# Substitutions in a nanobody designed against Rhizobium radiobacter acyl carrier protein

The target was acyl carrier protein from Rhizobium radiobacter: MNTPDINGAIQNILVEHLYVECKPEDIGLSDSLRADLGVDSLGFVELKEQVEKTFGIVIPDSDFTPDNFATVETVAKLVTKKLGEN

The starting nanobody, numbered sequentially along its chain: QVQLQESGGGLVQPGGSLRLSCAASGLTFDVVAMSWYRQAPGKERELVATTFVAVNLTQYADSVKGRFTISRDNAKNTVSLQMNSLKPEDTAVYYCNLRGRRGGRFEQYWGQGTQVTVSS

Predicted complex (target, then binder):
Amino acid sequence: MNTPDINGAIQNILVEHLYVECKPEDIGLSDSLRADLGVDSLGFVELKEQVEKTFGIVIPDSDFTPDNFATVETVAKLVTKKLGEN
Amino acid sequence: QVQLQESGGGLVQPGGSLRLSCAASGLTFDVVAMSWYRQAPGKERELVATTFVAVNLTQYADSVKGRFTISRDNAKNTVSLQMNSLKPEDTAVYYCNLRGRRGGRFEQYWGQGTQVTVSS
């Protein structure tokens, strides 16, 4: 699987649904969602729900963690993991 | 009742090509993703390729990138996998998978599989 395709979808979610104020392509894959992009607690809930909806996966509470939702890259790795788990 | 029917598997020489097809019927929900997985004897099932309906993305396993192409026909609810430059390590049972949503619930369905054998 190719992480950049999933990365782009997550960047779009951040801009379109969480209203991060920049172009999707300008979001660095390692930018801190909380510190660099200003995502707050309600924003993380919205991000989780939009990721689940977009990729057809379930993210249980055990995976809804600060480490997994730290950056676009870590969220993309989580998505890839959930798609592979069947 | 949702049913997934795979076809197109078979025996092929290394370097050859096959096209797998999966037709979905009985759908009563919004399709989110259509995927191909494979399982070789003694190995865990692995994701091969996925196409996402709403965001128009395709993803491939690194081992097949550049050789396999996933495509879908939304009108026919069909997903296909064009497999070129086949290698012995591509030998596996290939499964069609469909992910969807119904009223906020996630659903996942599997086909019964089609055997692909690449002789060495």

All structures and effects on binding were computed with a model, and none was measured.

## Candidate 1: p.Phe52Ile

In the starting design, the first incumbent, CDR2 residue Phe52 rested against target Phe55 and Leu83. In the prediction, p.Phe52Ile appeared highly detrimental to binding. No reliable pose emerged, but isoleucine probably could not cover that hydrophobic pair as a broad ring could.

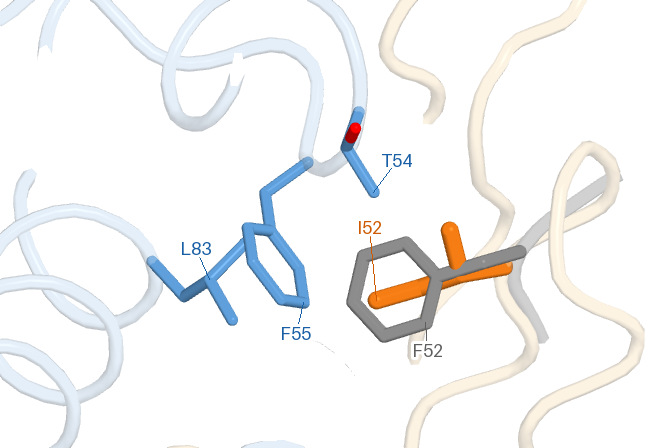
The p.Phe52Ile site, with the old side chain in gray, the new one in orange, and target Thr54, Phe55 and Leu83 in blue. In every panel, a dashed line is a polar contact in that particular model; the description keeps to bonds found in a majority of the models.

## Candidate 2: p.Leu57Asp

Leu57, also in CDR2, lay against target Asp5. The p.Leu57Asp variant showed poorer predicted binding and could not be placed with confidence. Facing one carboxylate with another may have hurt, as may the loss of nonpolar surface.

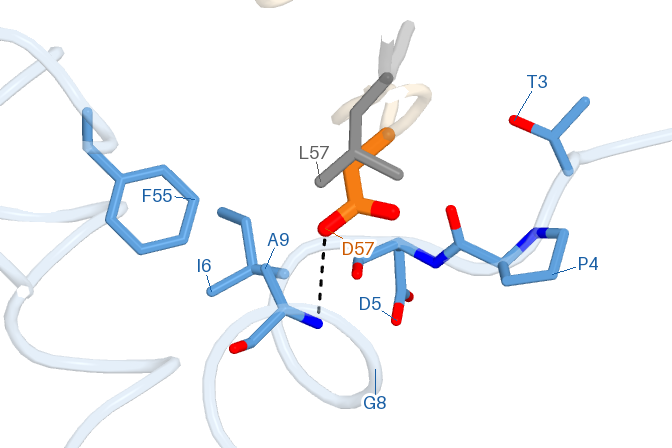
The p.Leu57Asp site with nearby target residues, including Asp5, Ile6 and Ala9.

## Candidate 3: p.Leu57Lys

Next, the leucine beside target Asp5 became a positively charged lysine. Modelled binding with p.Leu57Lys worsened sharply, and the pose was uncertain. Since both charges fared badly, lost hydrophobic packing was a likelier common cause than repulsion.

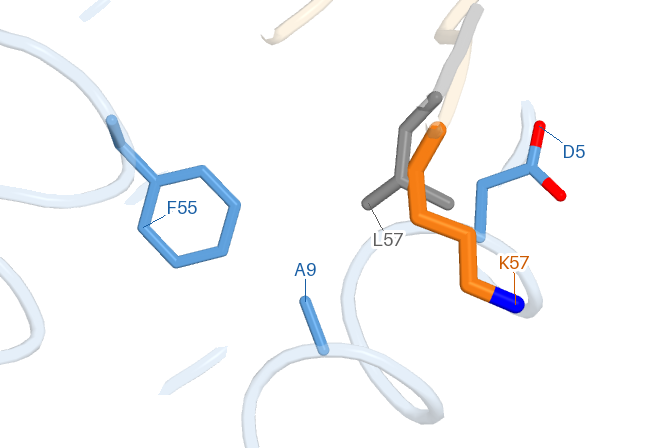
The p.Leu57Lys site with target Asp5, Ala9 and Phe55.

## Candidate 4: p.Phe106Lys

Phe106 in CDR3 touched target Glu52, Lys53, Gly56 and Val58. The p.Phe106Lys variant of the binder was predicted to lose much of its affinity. There was no dependable pose to inspect, but any attraction to target Glu52 presumably failed to repay the loss of a hydrophobic side chain.

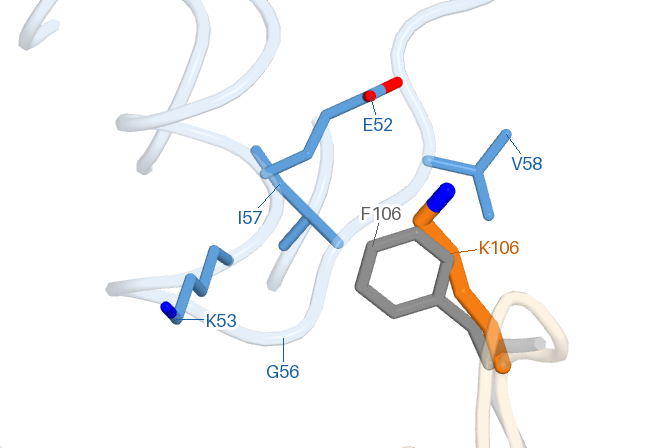
The p.Phe106Lys site with target Glu52, Lys53 and Gly56 to Val58.

## Candidate 5: p.Phe52Leu and p.Leu57Asn

Two CDR2 residues changed together: Phe52, which met target Phe55 and Leu83, and Leu57, which met target Asp5. The computed call for the pair was that binding was far down. The model settled on no clear pose. Both substitutions removed nonpolar surface, and their effects could not be separated.

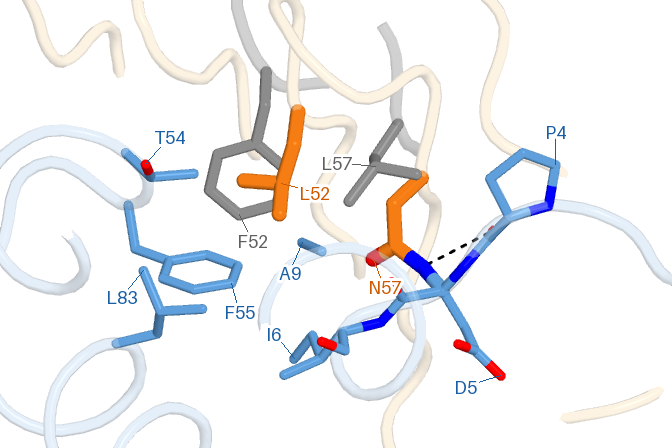
The p.Phe52Leu and p.Leu57Asn sites with target residues including Asp5, Ile6, Phe55 and Leu83.

## Candidate 6: p.Phe52Tyr and p.Leu57Ile

This pair added a hydroxyl to the ring facing target Phe55 and Leu83, and moved the branch point of the side chain facing target Asp5. Together they appeared strongly detrimental to predicted binding, with no trustworthy pose. At least one site seemed sensitive to even a conservative change.

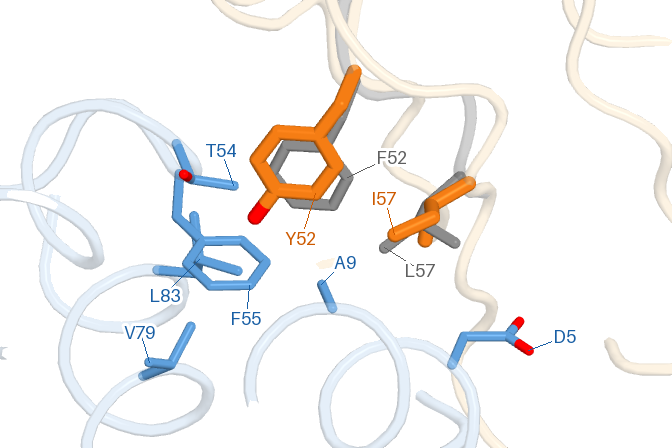
The p.Phe52Tyr and p.Leu57Ile variant laid onto the incumbent's pose, with target residues including Asp5, Phe55, Val79 and Leu83.

## Candidate 7: p.Val55Gly

Val55 in CDR2 sat against target Thr54. The p.Val55Gly variant showed poorer binding in the model, and its placement was unresolved. Glycine offered no side chain for that contact and may also have loosened the loop.

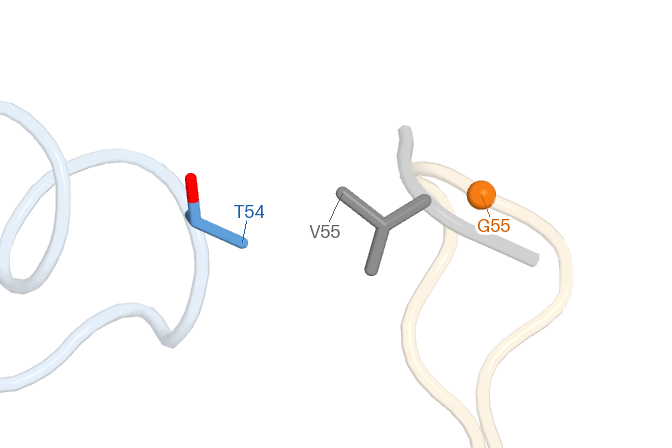
The p.Val55Gly site with target Thr54.

## Candidate 8: p.Val32Thr

Val32 in CDR1 contacted target Phe55 and Gly56, where a helix gave way to a loop. Predicted binding with p.Val32Thr worsened. No convincing pose was found, but threonine is close to valine in shape, which pointed to its polar hydroxyl as the cost.

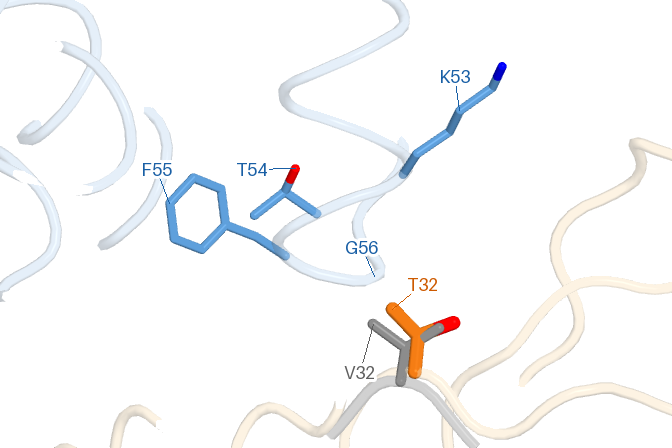
The p.Val32Thr site with target Lys53 to Gly56.

## Candidate 9: p.Val32Leu and p.Asn56Asp

Here binder Val32, against target Phe55 and Gly56, became leucine, while CDR2 Asn56, which had no consistent target contact, became aspartate. This variant gained predicted affinity and became the incumbent.

Leu32 lay against target Lys53 and Gly56, whereas binder Asp56 only grazed target Pro4. The longer leucine may have fitted the helix end better, but neither substitution was tried alone, so neither could take the credit. Both were carried forward.

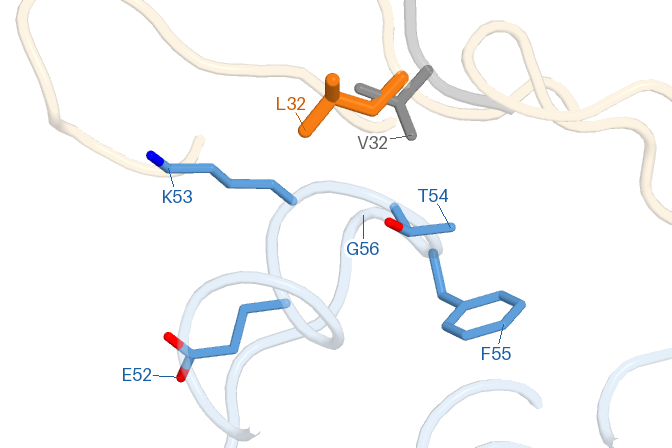
The p.Val32Leu site with target Glu52 to Gly56.

## Candidate 10: p.Phe106Ile

In the new incumbent, binder Phe106 touched only target Val58. The model's call for p.Phe106Ile was that binding was up, and this substitution joined the incumbent.

Ile106 reached target Glu52, Gly56, Ile57 and Val58. Elsewhere, binder Arg99 regained its packing against target Leu83 and its hydrogen bond to that residue's backbone, while framework Leu47 lost contact with the same leucine. A compact, branched hydrophobe probably nestled against this target loop more closely than the ring had.

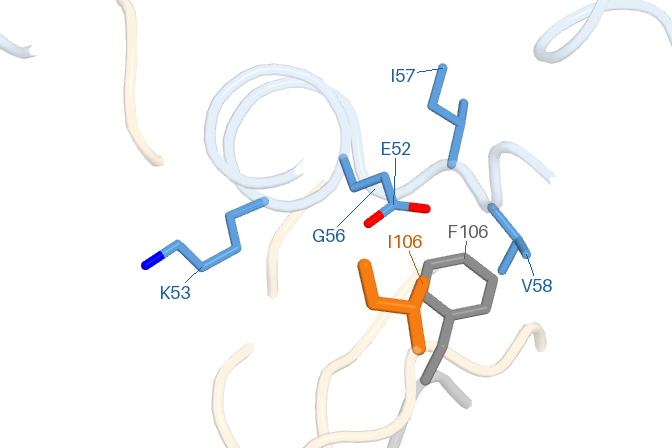
The p.Phe106Ile site with target Glu52, Lys53 and Gly56 to Val58.

## Candidate 11: p.Leu32Gly and p.Phe52Gln

Binder Leu32 now rested on target Gly56 alone, and binder Phe52 still covered target Phe55 and Leu83. Replacing them with glycine and glutamine appeared severely detrimental to modelled binding. The pose was undetermined, plausibly because two hydrophobic contacts were removed at once.

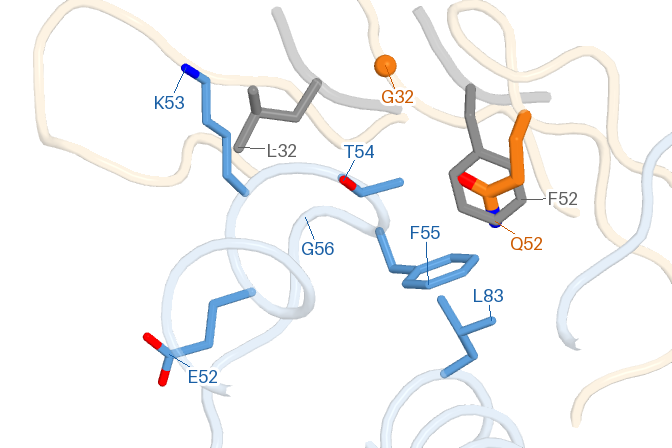
The p.Leu32Gly and p.Phe52Gln sites with target Glu52 to Gly56 and Leu83.

## Candidate 12: p.Leu32Asn

The binder leucine on target Gly56 was exchanged for a polar residue of similar size. The p.Leu32Asn variant showed far poorer predicted binding.

Asn32 still touched target Gly56 and added a hydrogen bond to the backbone of target Lys53. Framework Leu47 and Trp110 picked up target Leu83 and Asn86, respectively, but CDR3 Arg101 lost target Lys53, and Ile106 lost target Glu52. The new hydrogen bond likely did not pay for stripping water from an amide and weakening the CDR3 packing.

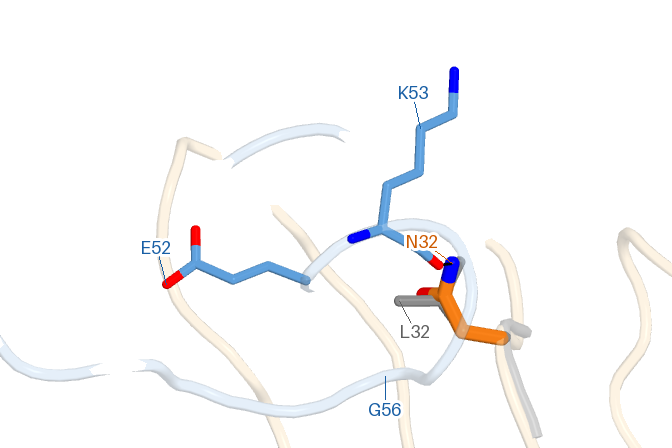
The p.Leu32Asn site with target Glu52, Lys53 and Gly56.

## Candidate 13: p.Leu32Ala

Alanine shortened the same side chain on target Gly56 while keeping it nonpolar. Computed binding with p.Leu32Ala worsened greatly. Ala32 merely brushed target Lys53, Thr54 and Gly56, and binder Ile106 again lost target Glu52. This suggested that the position needed bulk as well as hydrophobicity.

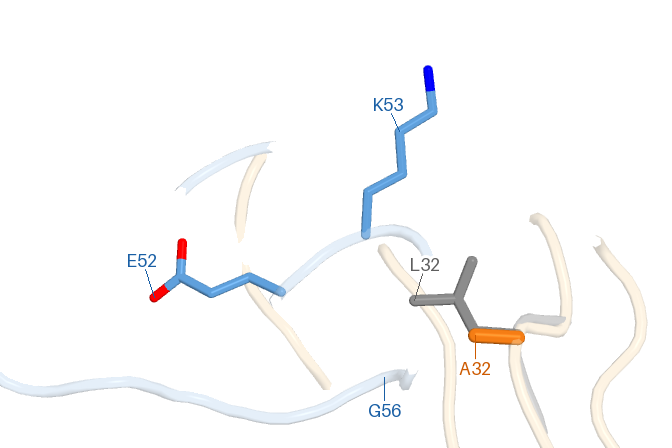
The p.Leu32Ala site with target Glu52, Lys53 and Gly56.

## Candidate 14: p.Phe52Gln

This time the binder ring on target Phe55 and Leu83 became glutamine with Leu32 left in place. The p.Phe52Gln variant lost a great deal of predicted affinity and had no reliable pose. That substitution thus sufficed for a large drop, probably because a flexible amide was a poor partner for two hydrophobic residues.

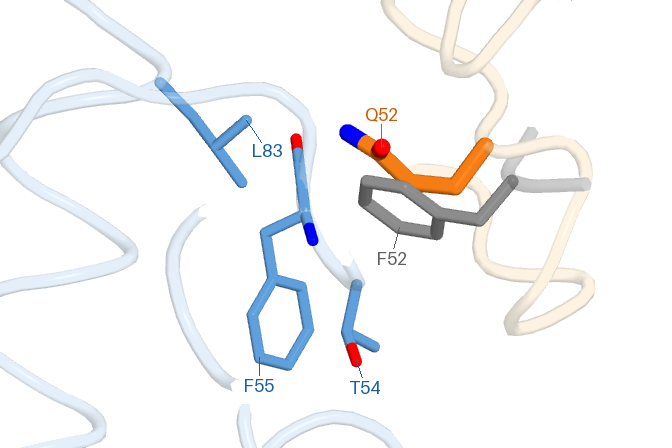
The p.Phe52Gln site with target Thr54, Phe55 and Leu83.

## Candidate 15: p.Val55Arg

Binder Val55 still leaned on target Thr54. For p.Val55Arg, the predicted call was that binding was down.

Arg55 instead touched target Ala9 and formed a salt bridge with target Glu16. Binder Ala54 took over the contact with target Thr54, and binder Leu57 lost one it had made with target Ile6. Salt bridges at an interface's edge often yield little, and as with glycine, giving up valine's compact packing may have been the cost.

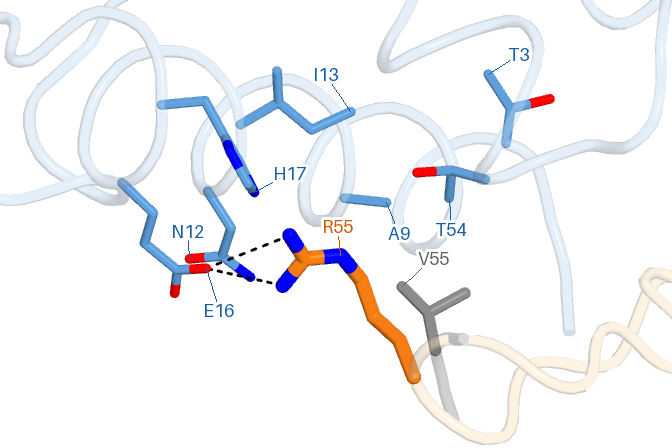
The p.Val55Arg site with target residues including Ala9, Glu16 and Thr54.

## Candidate 16: p.Arg99Trp and p.Ile106His

In CDR3, Arg99 lay against target Gly56 and Leu83 and hydrogen-bonded to the backbone of each, while Ile106 met target Glu52 and Gly56 to Val58. Substituting tryptophan and histidine appeared detrimental to predicted binding.

The binder adopted a different pose. Trp99 contacted target Thr3, Pro4, Phe55 and Leu83. His106 hydrogen-bonded to the backbone of target Phe55 and Gly56 and touched target Leu83 and Asn86. The new arrangement apparently did not make up for the old one, though neither substitution could be blamed individually.

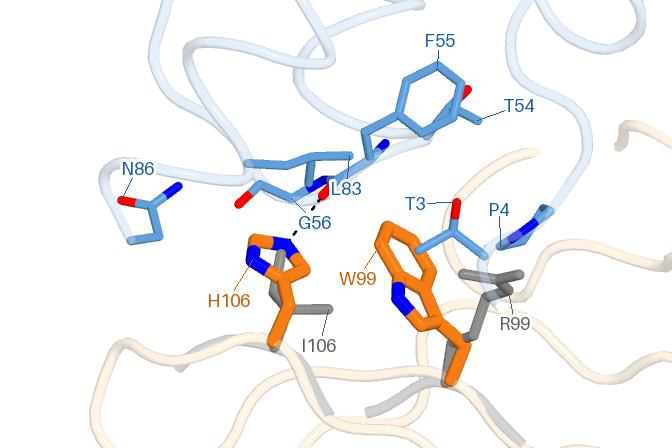
The p.Arg99Trp and p.Ile106His sites, with the incumbent laid onto the new pose and target residues including Pro4, Phe55, Gly56, Leu83 and Asn86.

## Candidate 17: p.Leu32Glu and p.Arg99Leu

Glutamate replaced binder Leu32 on target Gly56, and leucine replaced the arginine bridging target Gly56 and Leu83. The variant showed much poorer computed binding and could not be confidently positioned. Leucine's side chain cannot donate hydrogen bonds, and glutamate put a charge where a hydrophobe had been, so either or both could have been responsible.

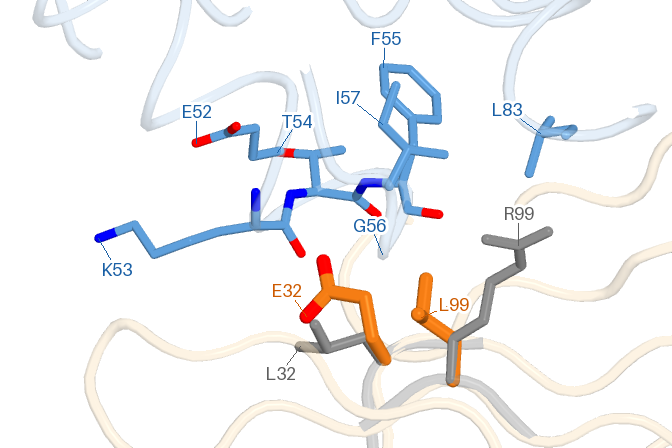
The p.Leu32Glu and p.Arg99Leu variant laid onto the incumbent's pose, with target Glu52 to Ile57 and Leu83.

## What the predictions favored

The best design was candidate 10, carrying p.Val32Leu, p.Asn56Asp and p.Phe106Ile. Its predicted binding was far better than the starting design's, and its interface was modelled with moderate confidence.

Its sequence: QVQLQESGGGLVQPGGSLRLSCAASGLTFDVLAMSWYRQAPGKERELVATTFVAVDLTQYADSVKGRFTISRDNAKNTVSLQMNSLKPEDTAVYYCNLRGRRGGRIEQYWGQGTQVTVSS

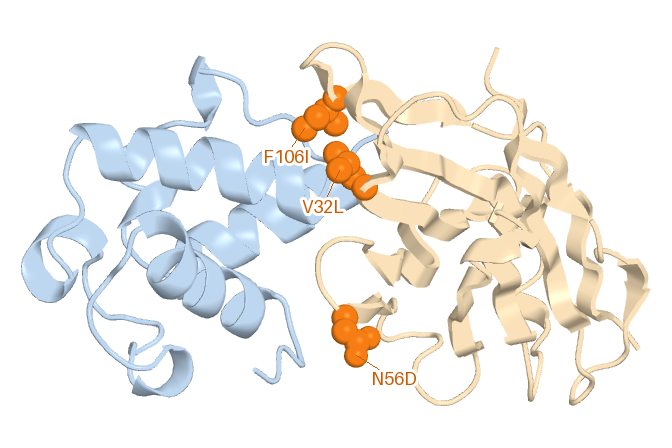
The whole final complex, with the target in pale blue, the binder in pale orange, and the side chains that differ from the start as orange spheres.

The predictions favored well-fitted hydrophobic side chains around target Glu52 to Val58 and Leu83. On the binder, that meant phenylalanine at 52, a leucine-sized aliphatic residue at 32, and isoleucine over phenylalanine at 106. Binder Val55 on target Thr54 and binder Leu57 on target Asp5 and Ile6 also outperformed their replacements. The contribution of binder Asp56 remained unknown.

The final hydrogen bonds went to the target's backbone, from binder Arg99 to Gly56 and Leu83, and from framework Tyr37 to Leu83. Both donors looked worth keeping, although Arg99 was changed only alongside other residues and Tyr37 was never varied.

The predictions disfavored shrinking binder positions 32 and 55, removing the ring at 52, and putting polar or charged residues on the hydrophobic contacts, even where that added a hydrogen bond or a salt bridge.